Mutating an antibody Fv against a Snodgrassella DUF2158 protein

The target was a DUF2158 domain-containing protein from Snodgrassella, possibly just one domain of it, and the binder was an antibody Fv. Nothing was tested at the bench: all structures and changes in binding came from computation. Numbering runs sequentially along each chain and follows no antibody scheme.

Target: MNYPNGDEIRAGDILGLEGGMTGLVLCSFDSKDYLPEFDYEFWIDTCKTGIMVDTDVAGLIHYSEPNSNFKLLKRKSKNSLNTSVF

Starting design: VH: QVQLQESGPGLVKPSETLSLTCTVSGSLLRRLVIHWVRQPPGKGLEGLGVIWADGRTDYNSALMSRVTISKDNSKSQVSLKMSSLTAADTAVYYCARFISPIGMDVWGQGTTVTVSS VL: DIQMTQSPSSLSASLGDRVTISCSASQGISNYLNWYQQKPDGTVKLLIYYASNLFSGVPSRFSGSGSGTDYTLTISSLQPEDIATYYCQQSDEFPYTFGGGTKLEIK

A model of the two together, with the target as the first chain:
Amino acid sequence: MNYPNGDEIRAGDILGLEGGMTGLVLCSFDSKDYLPEFDYEFWIDTCKTGIMVDTDVAGLIHYSEPNSNFKLLKRKSKNSLNTSVF
Amino acid sequence: QVQLQESGPGLVKPSETLSLTCTVSGSLLRRLVIHWVRQPPGKGLEGLGVIWADGRTDYNSALMSRVTISKDNSKSQVSLKMSSLTAADTAVYYCARFISPIGMDVWGQGTTVTVSS
Amino acid sequence: DIQMTQSPSSLSASLGDRVTISCSASQGISNYLNWYQQKPDGTVKLLIYYASNLFSGVPSRFSGSGSGTDYTLTISSLQPEDIATYYCQQSDEFPYTFGGGTKLEIK
């Protein structure tokens, strides 16, 4: 799954979403790219494709399709996120 | 491994206020979207309202004057309060986690509330 | 609010039968339609989401179909543990409303 400009969405990305909502990409199922604490083996059977995002307003959202509102706000290292995980 | 468990008084009197608690384990409540759903005896499921991850709430319009949902993230608890109880409020009350667009993928076991004089 | 009409309200079938349950929305819901199973002890589980996607751990004899306003849950070969009440729910527009339920019994 890609941003509107064609760049690949990666686990650890901070997304801008509709209405000023933001979210952390926990997993890209398409590329098997996920944060270490994400239970990939459980969710891959259900979600199959797309991304799982932990949003500030709506909680977890599974996006199965690209969205024109996706904006890369910040790209974080997966190791950095593990070290600073709340 | 997210788990939800409802708790409440069981028996309450008409005109009183119902107070229920949903306790969350296995995840941080601040990241979750929690719905309350009830089921009167022999009837179907009825959504009561939602508390979003940021603490905003939305309610079923038929009940919104009597229902308040709140949470305490530090205690991992979501609360439901319902005022002006009648026998029609007798039901099993559930809390459930919602993931868009998947739905209510984790439900509590339910707690029975009987409204009787 | 979006009304969800579920039929039949009750159903009696034999083991091994193909069972179908219908759900109709008062407006298009763009496949934001879930199916839940409620066992006799009151436990509720998600079966199908987004009209046709099987939730993890749900047996493959369950399937969902439909679009627009009309949706169907199918059990391809009824098993004893499928005794339950089944609910559809739309999640297109809050409040997320449920169908009236279909109580499934074994003959």

The starting design sat across two neighboring parts of the target. Heavy-chain CDR-H3 lay along a strand, where S100 made backbone hydrogen bonds with target L60 and H62, while I99 and I102 reached the helical target residue W43. CDR-H2 met the target loop holding V57 and A58, and heavy-chain R31 formed a salt bridge with target D54. The light chain covered target F42 and T46. Each trial was compared with the parent sequence, meaning the best design up to that point.

Trial 1. Two heavy-chain mutations were made: W to L at position 52 and I to T at position 102. W52 had rested on target A58, and I102 on target W43. Predicted affinity was lower. L52 only grazed target V57 and T102 only grazed target T46, so the smaller side chains probably gave up useful nonpolar contact.

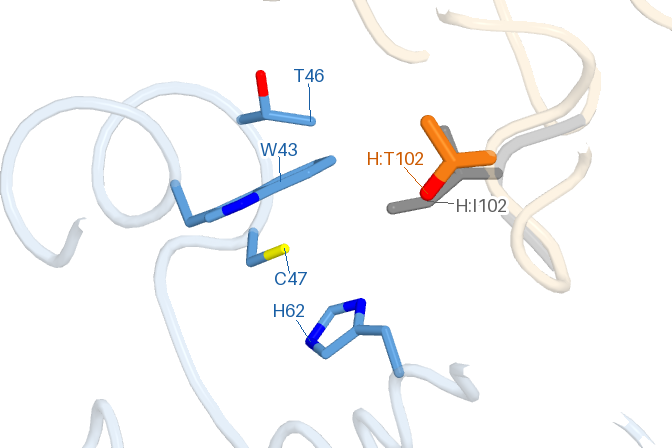
Heavy-chain I to T at position 102 near target W43, T46 and H62, with the old side chain gray, the new one orange and target residues blue. Only one of the repeated predictions is pictured each time, with dashes for its possible hydrogen bonds; the discussion ignores those that don't recur across predictions.

Trial 2. The heavy chain received R to L at position 97 and I to M at position 102. R97 had brushed target W43 and L60, and I102 had leaned on W43. Computed binding went down sharply. No reliable pose emerged, which left no new contacts to explain the drop or assign it to either mutation.

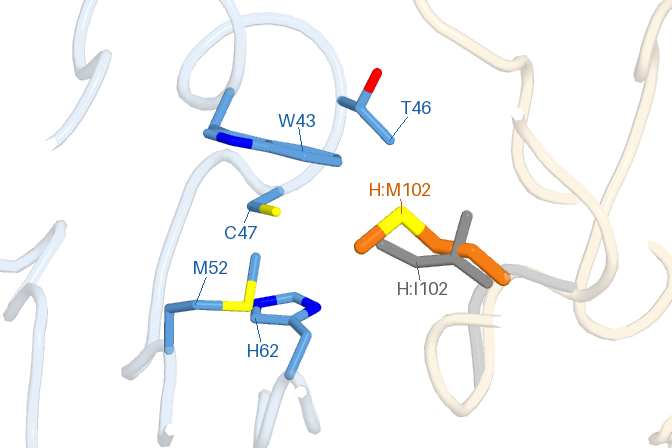
Heavy-chain I to M at position 102, with target W43, T46, M52 and H62.

Trial 3. Four heavy-chain residues changed: A to S at position 53, I to L at 99, S to H at 100 and I to V at 102. A53 had shared a backbone hydrogen bond with target V57, S100 had paired with the target strand, and both isoleucines had contacted target W43. The variant was predicted to bind much more weakly and could not be placed with confidence. Histidine may have been too bulky for the close approach to the strand, though it was never tried alone.

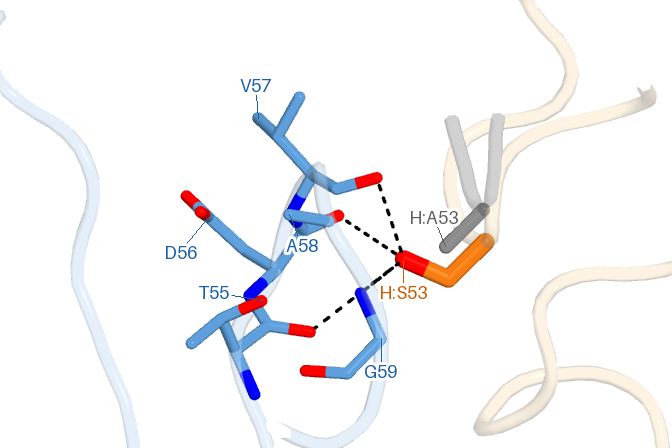
Heavy-chain A to S at position 53, beside target D56, V57 and A58.

Trial 4. The heavy-chain mutations were R to G at position 31, A to E at 53, S to A at 100 and D to L at 105. R31 had supplied the salt bridge to target D54, A53 and S100 had made backbone hydrogen bonds, and D105 had skimmed target W43. This design came out far behind in the prediction, with its pose uncertain. Removing a positive charge and adding a negative one near target D54 and D56 could have been unfavorable.

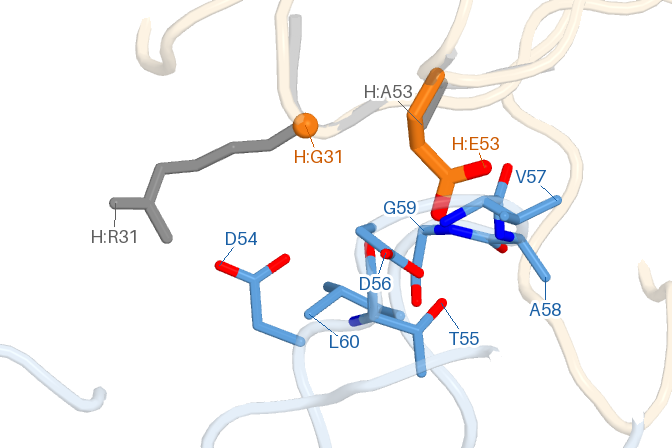
Heavy-chain R to G at position 31 and A to E at 53, overlaid on the parent's pose near target D54, D56 and V57.

Trial 5. D to Y at position 54 was paired with R to N at position 97, both in the heavy chain. D54 had lain against target V57, while R97 had only marginal contact with target W43 and L60. Predicted affinity was far lower. Without a dependable pose the cause stayed open, although a large ring might have crowded the target loop.

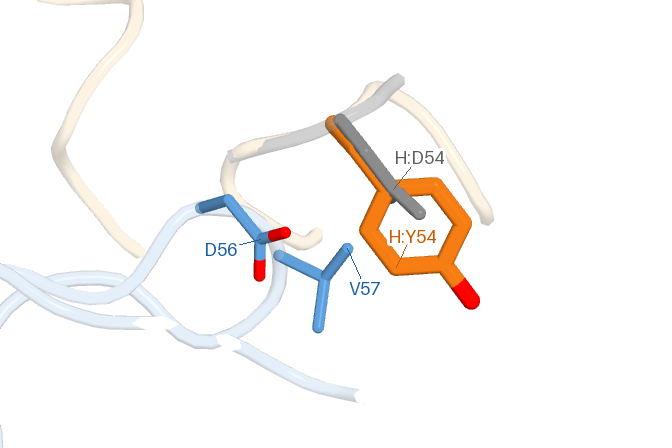
Heavy-chain D to Y at position 54, next to target D56 and V57.

Trial 6. Adjacent heavy-chain residues changed, S to T at position 100 and P to V at 101. Besides its backbone bonds, S100 had touched target I61, and P101 had rested on target H62. The prediction put the variant well behind, and no convincing complex formed. Proline restricts the backbone, so its loss, together with a branched neighbor, may have altered the loop shape needed to pair with the strand.

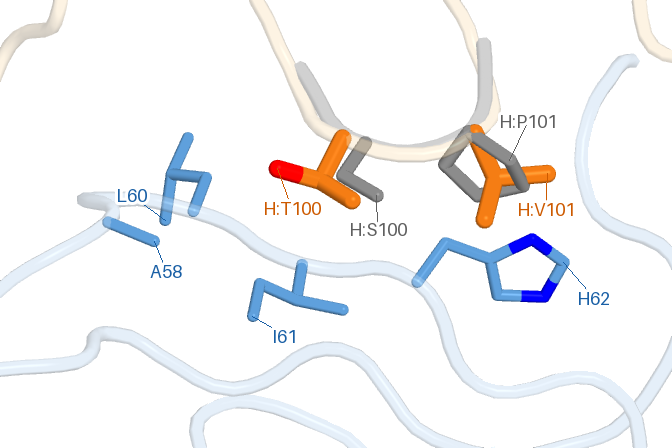
Heavy-chain S to T at position 100 and P to V at 101, along target L60, I61 and H62.

Trial 7. The heavy chain took P to I at position 101 and I to F at 102, and the light chain took Y to K at 49 and L to I at 54. These residues had contacted target H62, W43, T46 and, faintly, T46 again. Computed binding fell steeply. The pose was unresolved, so no single cause could be identified, though this was another loss involving the proline.

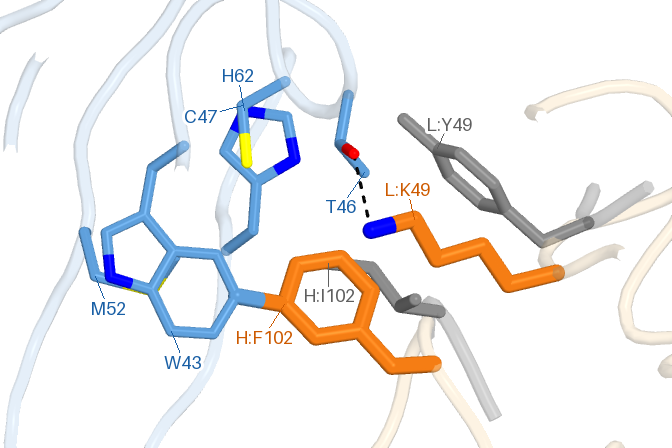
Heavy-chain I to F at position 102 and light-chain Y to K at 49, with target W43, T46 and H62.

Trial 8. The light chain received Y to F at position 49 and D to N at 92. Y49, a framework residue, had pressed on target T46 and hydrogen-bonded to its backbone; D92 had no lasting target contact. Predicted affinity was higher, and this became the parent sequence. F49 kept the packing without the hydrogen bond, and N92 stayed off the target. The contacts did not explain the gain, but shedding a negative charge may have suited this acidic protein.

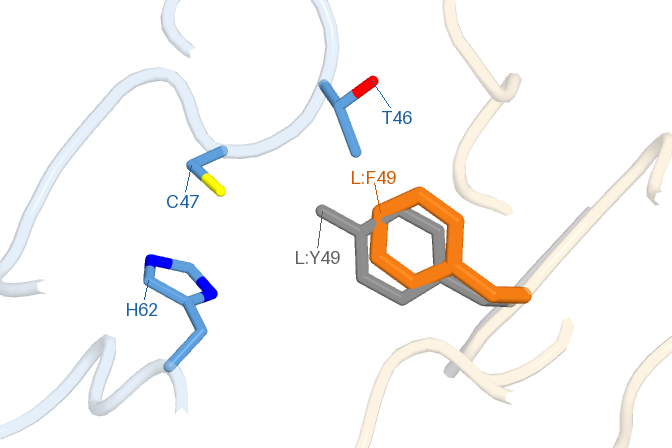
Light-chain Y to F at position 49, near target T46, C47 and H62.

Trial 9. The heavy-chain mutations were L to N at position 28 and I to V at 99. L28 had made no steady contact, whereas I99 had sat against target W43 and L60. Computed binding was essentially unchanged, and the parent sequence was retained. N28 remained out of contact, V99 reached both former partners, and heavy-chain A53 added packing on target V57. A slightly smaller branched side chain apparently sufficed at 99.

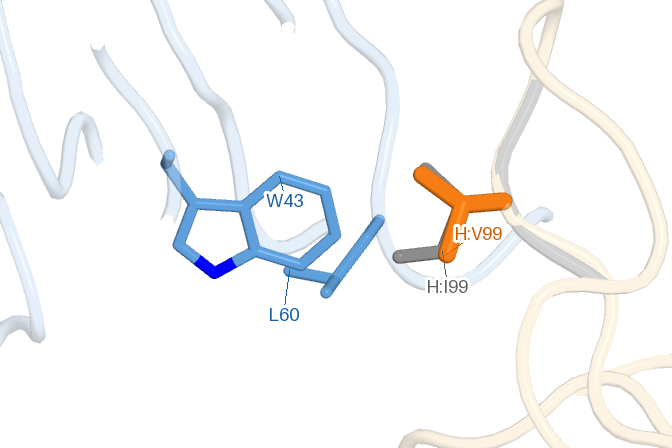
Heavy-chain I to V at position 99, with target W43 and L60.

Trial 10. Two light-chain residues changed, F to W at position 55 and E to N at 93. In the parent, F55 had packed only on target T46, and E93 had no stable partner. The variant was predicted to bind more tightly, and both mutations were carried forward. W55 spanned target F42, W43 and T46, suggesting that the larger ring covered the helix better, although N93, still out of contact, also removed a charge. Light-chain Y50 gained hydrogen bonds to target H62, and heavy-chain I102 moved from target W43 to H62. Heavy-chain R31 stopped packing on target D54, and light-chain S56 lost its bond to target T46.

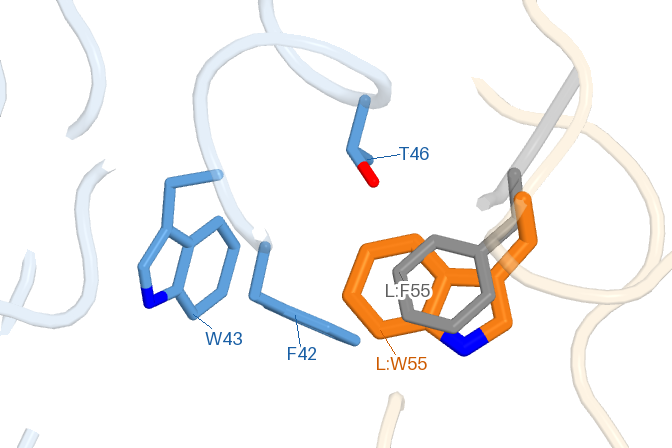
Light-chain F to W at position 55, against target F42, W43 and T46.

Trial 11. Heavy-chain A to W at position 53 was combined with light-chain F to Q at 49. A53 had bonded through its backbone to target V57, and F49 had covered target T46. Predicted affinity was much lower, and no trustworthy pose was found. Tryptophan may not have fitted so near the target loop, or glutamine may have been too polar for the other site.

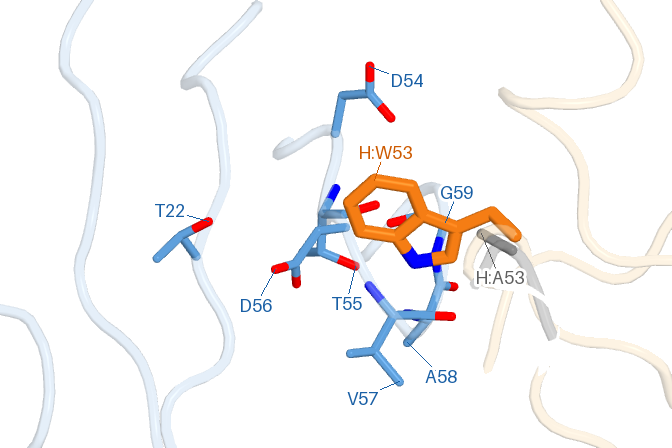
Heavy-chain A to W at position 53, overlaid on the parent's pose near target D54, V57 and A58.

Trial 12. The mutations were heavy-chain R to W at position 56 and I to M at 99, plus light-chain N to Y at 53 and W to V at 55. R56 had grazed target V57 and N53 had grazed target T46, while I99 had contacted target W43 and L60, and W55 had spread over the helix. Computed binding dropped heavily. The pose was uncertain, but valine could hardly have covered the same surface as tryptophan, making it one plausible contributor.

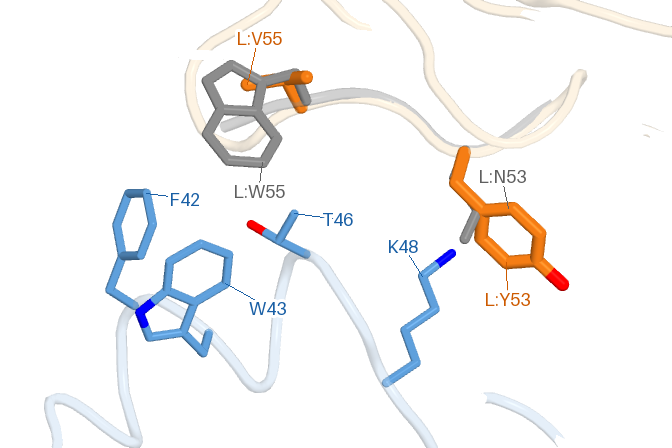
Light-chain W to V at position 55 and N to Y at 53, overlaid on the parent's pose with target F42, W43, T46 and K48.

Trial 13. The heavy chain received D to G at position 54, R to N at 97 and D to L at 105, and the light chain F to L at 49. D54 had packed on target V57 and F49 on target T46; R97 and D105 had just reached target L60 and W43, respectively. The design came out ahead in the prediction and became the parent sequence. G54 made a backbone hydrogen bond with target V57, perhaps helped by glycine's flexibility, and L105 gave target W43 a nonpolar partner. L49 still touched target T46, while N97 made no steady contact. Light-chain N53 gained a hydrogen bond to the target T46 backbone and packing on target K48, and heavy-chain V33 left target A58. No mutation could take sole credit, but N97 and L105, both present in earlier losing variants, were evidently acceptable in this combination.

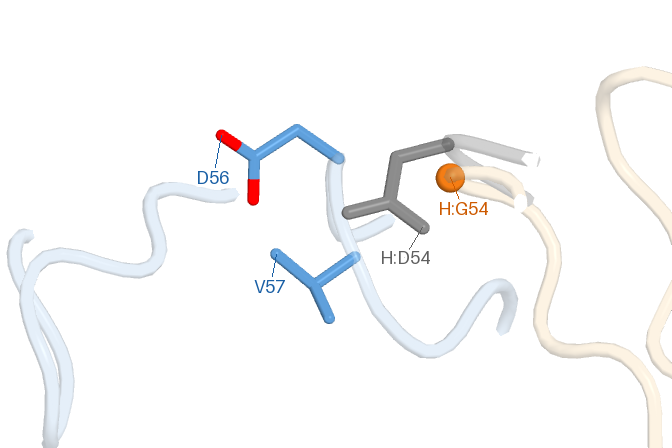
Heavy-chain D to G at position 54, beside target D56 and V57.

Trial 14. Heavy-chain S to I at position 100 came with three returns to starting residues: heavy-chain G to D at 54, and light-chain L to Y at 49 and W to F at 55. S100 and G54 had made backbone bonds to the target strand and loop, while L49 and W55 had lain on the helix. This variant was predicted to bind far more weakly. I100 kept its bond to target H62 but lost the one to L60, heavy-chain D54 only packed on target V57, and F55 reached only target T46. Heavy-chain I102 and light-chain Y50 also lost contacts with target H62. These losses apparently outweighed the restored contacts, which included hydrogen bonds from light-chain Y49 and S56 to target T46.

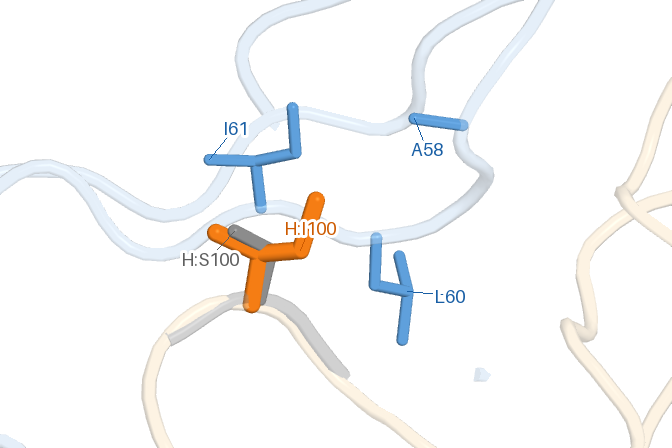
Heavy-chain S to I at position 100, near target A58, L60 and I61.

Trial 15. Heavy-chain L to I at position 28 accompanied light-chain N to Y at 53. L28 had no regular target contact, while N53 had bonded to the backbone of target T46 and touched target K48. Computed binding went down by a wide margin, leaving no credible pose. Since position 28 had tolerated asparagine earlier, the bulky tyrosine replacing a small hydrogen-bonding residue was the likelier cause.

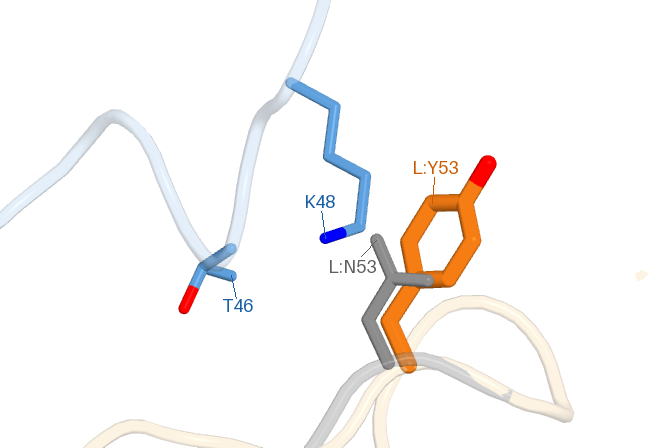
Light-chain N to Y at position 53, with target T46 and K48.

The best design was the one from trial 13, with a confidently modelled interface and far higher predicted affinity than the start. It carried heavy-chain G54, N97 and L105, and light-chain L49, W55, N92 and N93.

Final design: VH: QVQLQESGPGLVKPSETLSLTCTVSGSLLRRLVIHWVRQPPGKGLEGLGVIWAGGRTDYNSALMSRVTISKDNSKSQVSLKMSSLTAADTAVYYCANFISPIGMLVWGQGTTVTVSS VL: DIQMTQSPSSLSASLGDRVTISCSASQGISNYLNWYQQKPDGTVKLLILYASNLWSGVPSRFSGSGSGTDYTLTISSLQPEDIATYYCQQSNNFPYTFGGGTKLEIK

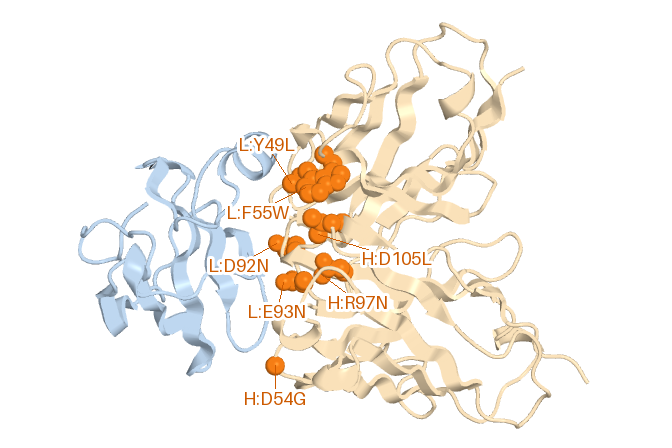
The whole final complex, with the target pale blue, the binder pale orange and side chains that differ from the start as orange spheres.

For this target, the predictions favored nonpolar cover over the helix at F42, W43 and T46. That meant a large ring at light-chain 55, leucine or phenylalanine at light-chain 49, leucine at heavy-chain 105, and isoleucine or valine at heavy-chain 99. They also favored close backbone pairing, with heavy-chain S100 and P101 along target L60 to H62, and small heavy-chain A53 and G54 at target V57. Heavy-chain W52 on target A58, heavy-chain I102 and light-chain Y50 on target H62, and light-chain N53 by target T46 and K48 completed the core of the interface.

The predictions argued against bulk at heavy-chain 53, 54 and 100 or light-chain 53, polar side chains at light-chain 49, and replacing heavy-chain P101 or I102. Every gain also removed at least one acidic residue from the binder. Because mutations always came in groups, these preferences remain inferences about combinations, untested one residue at a time.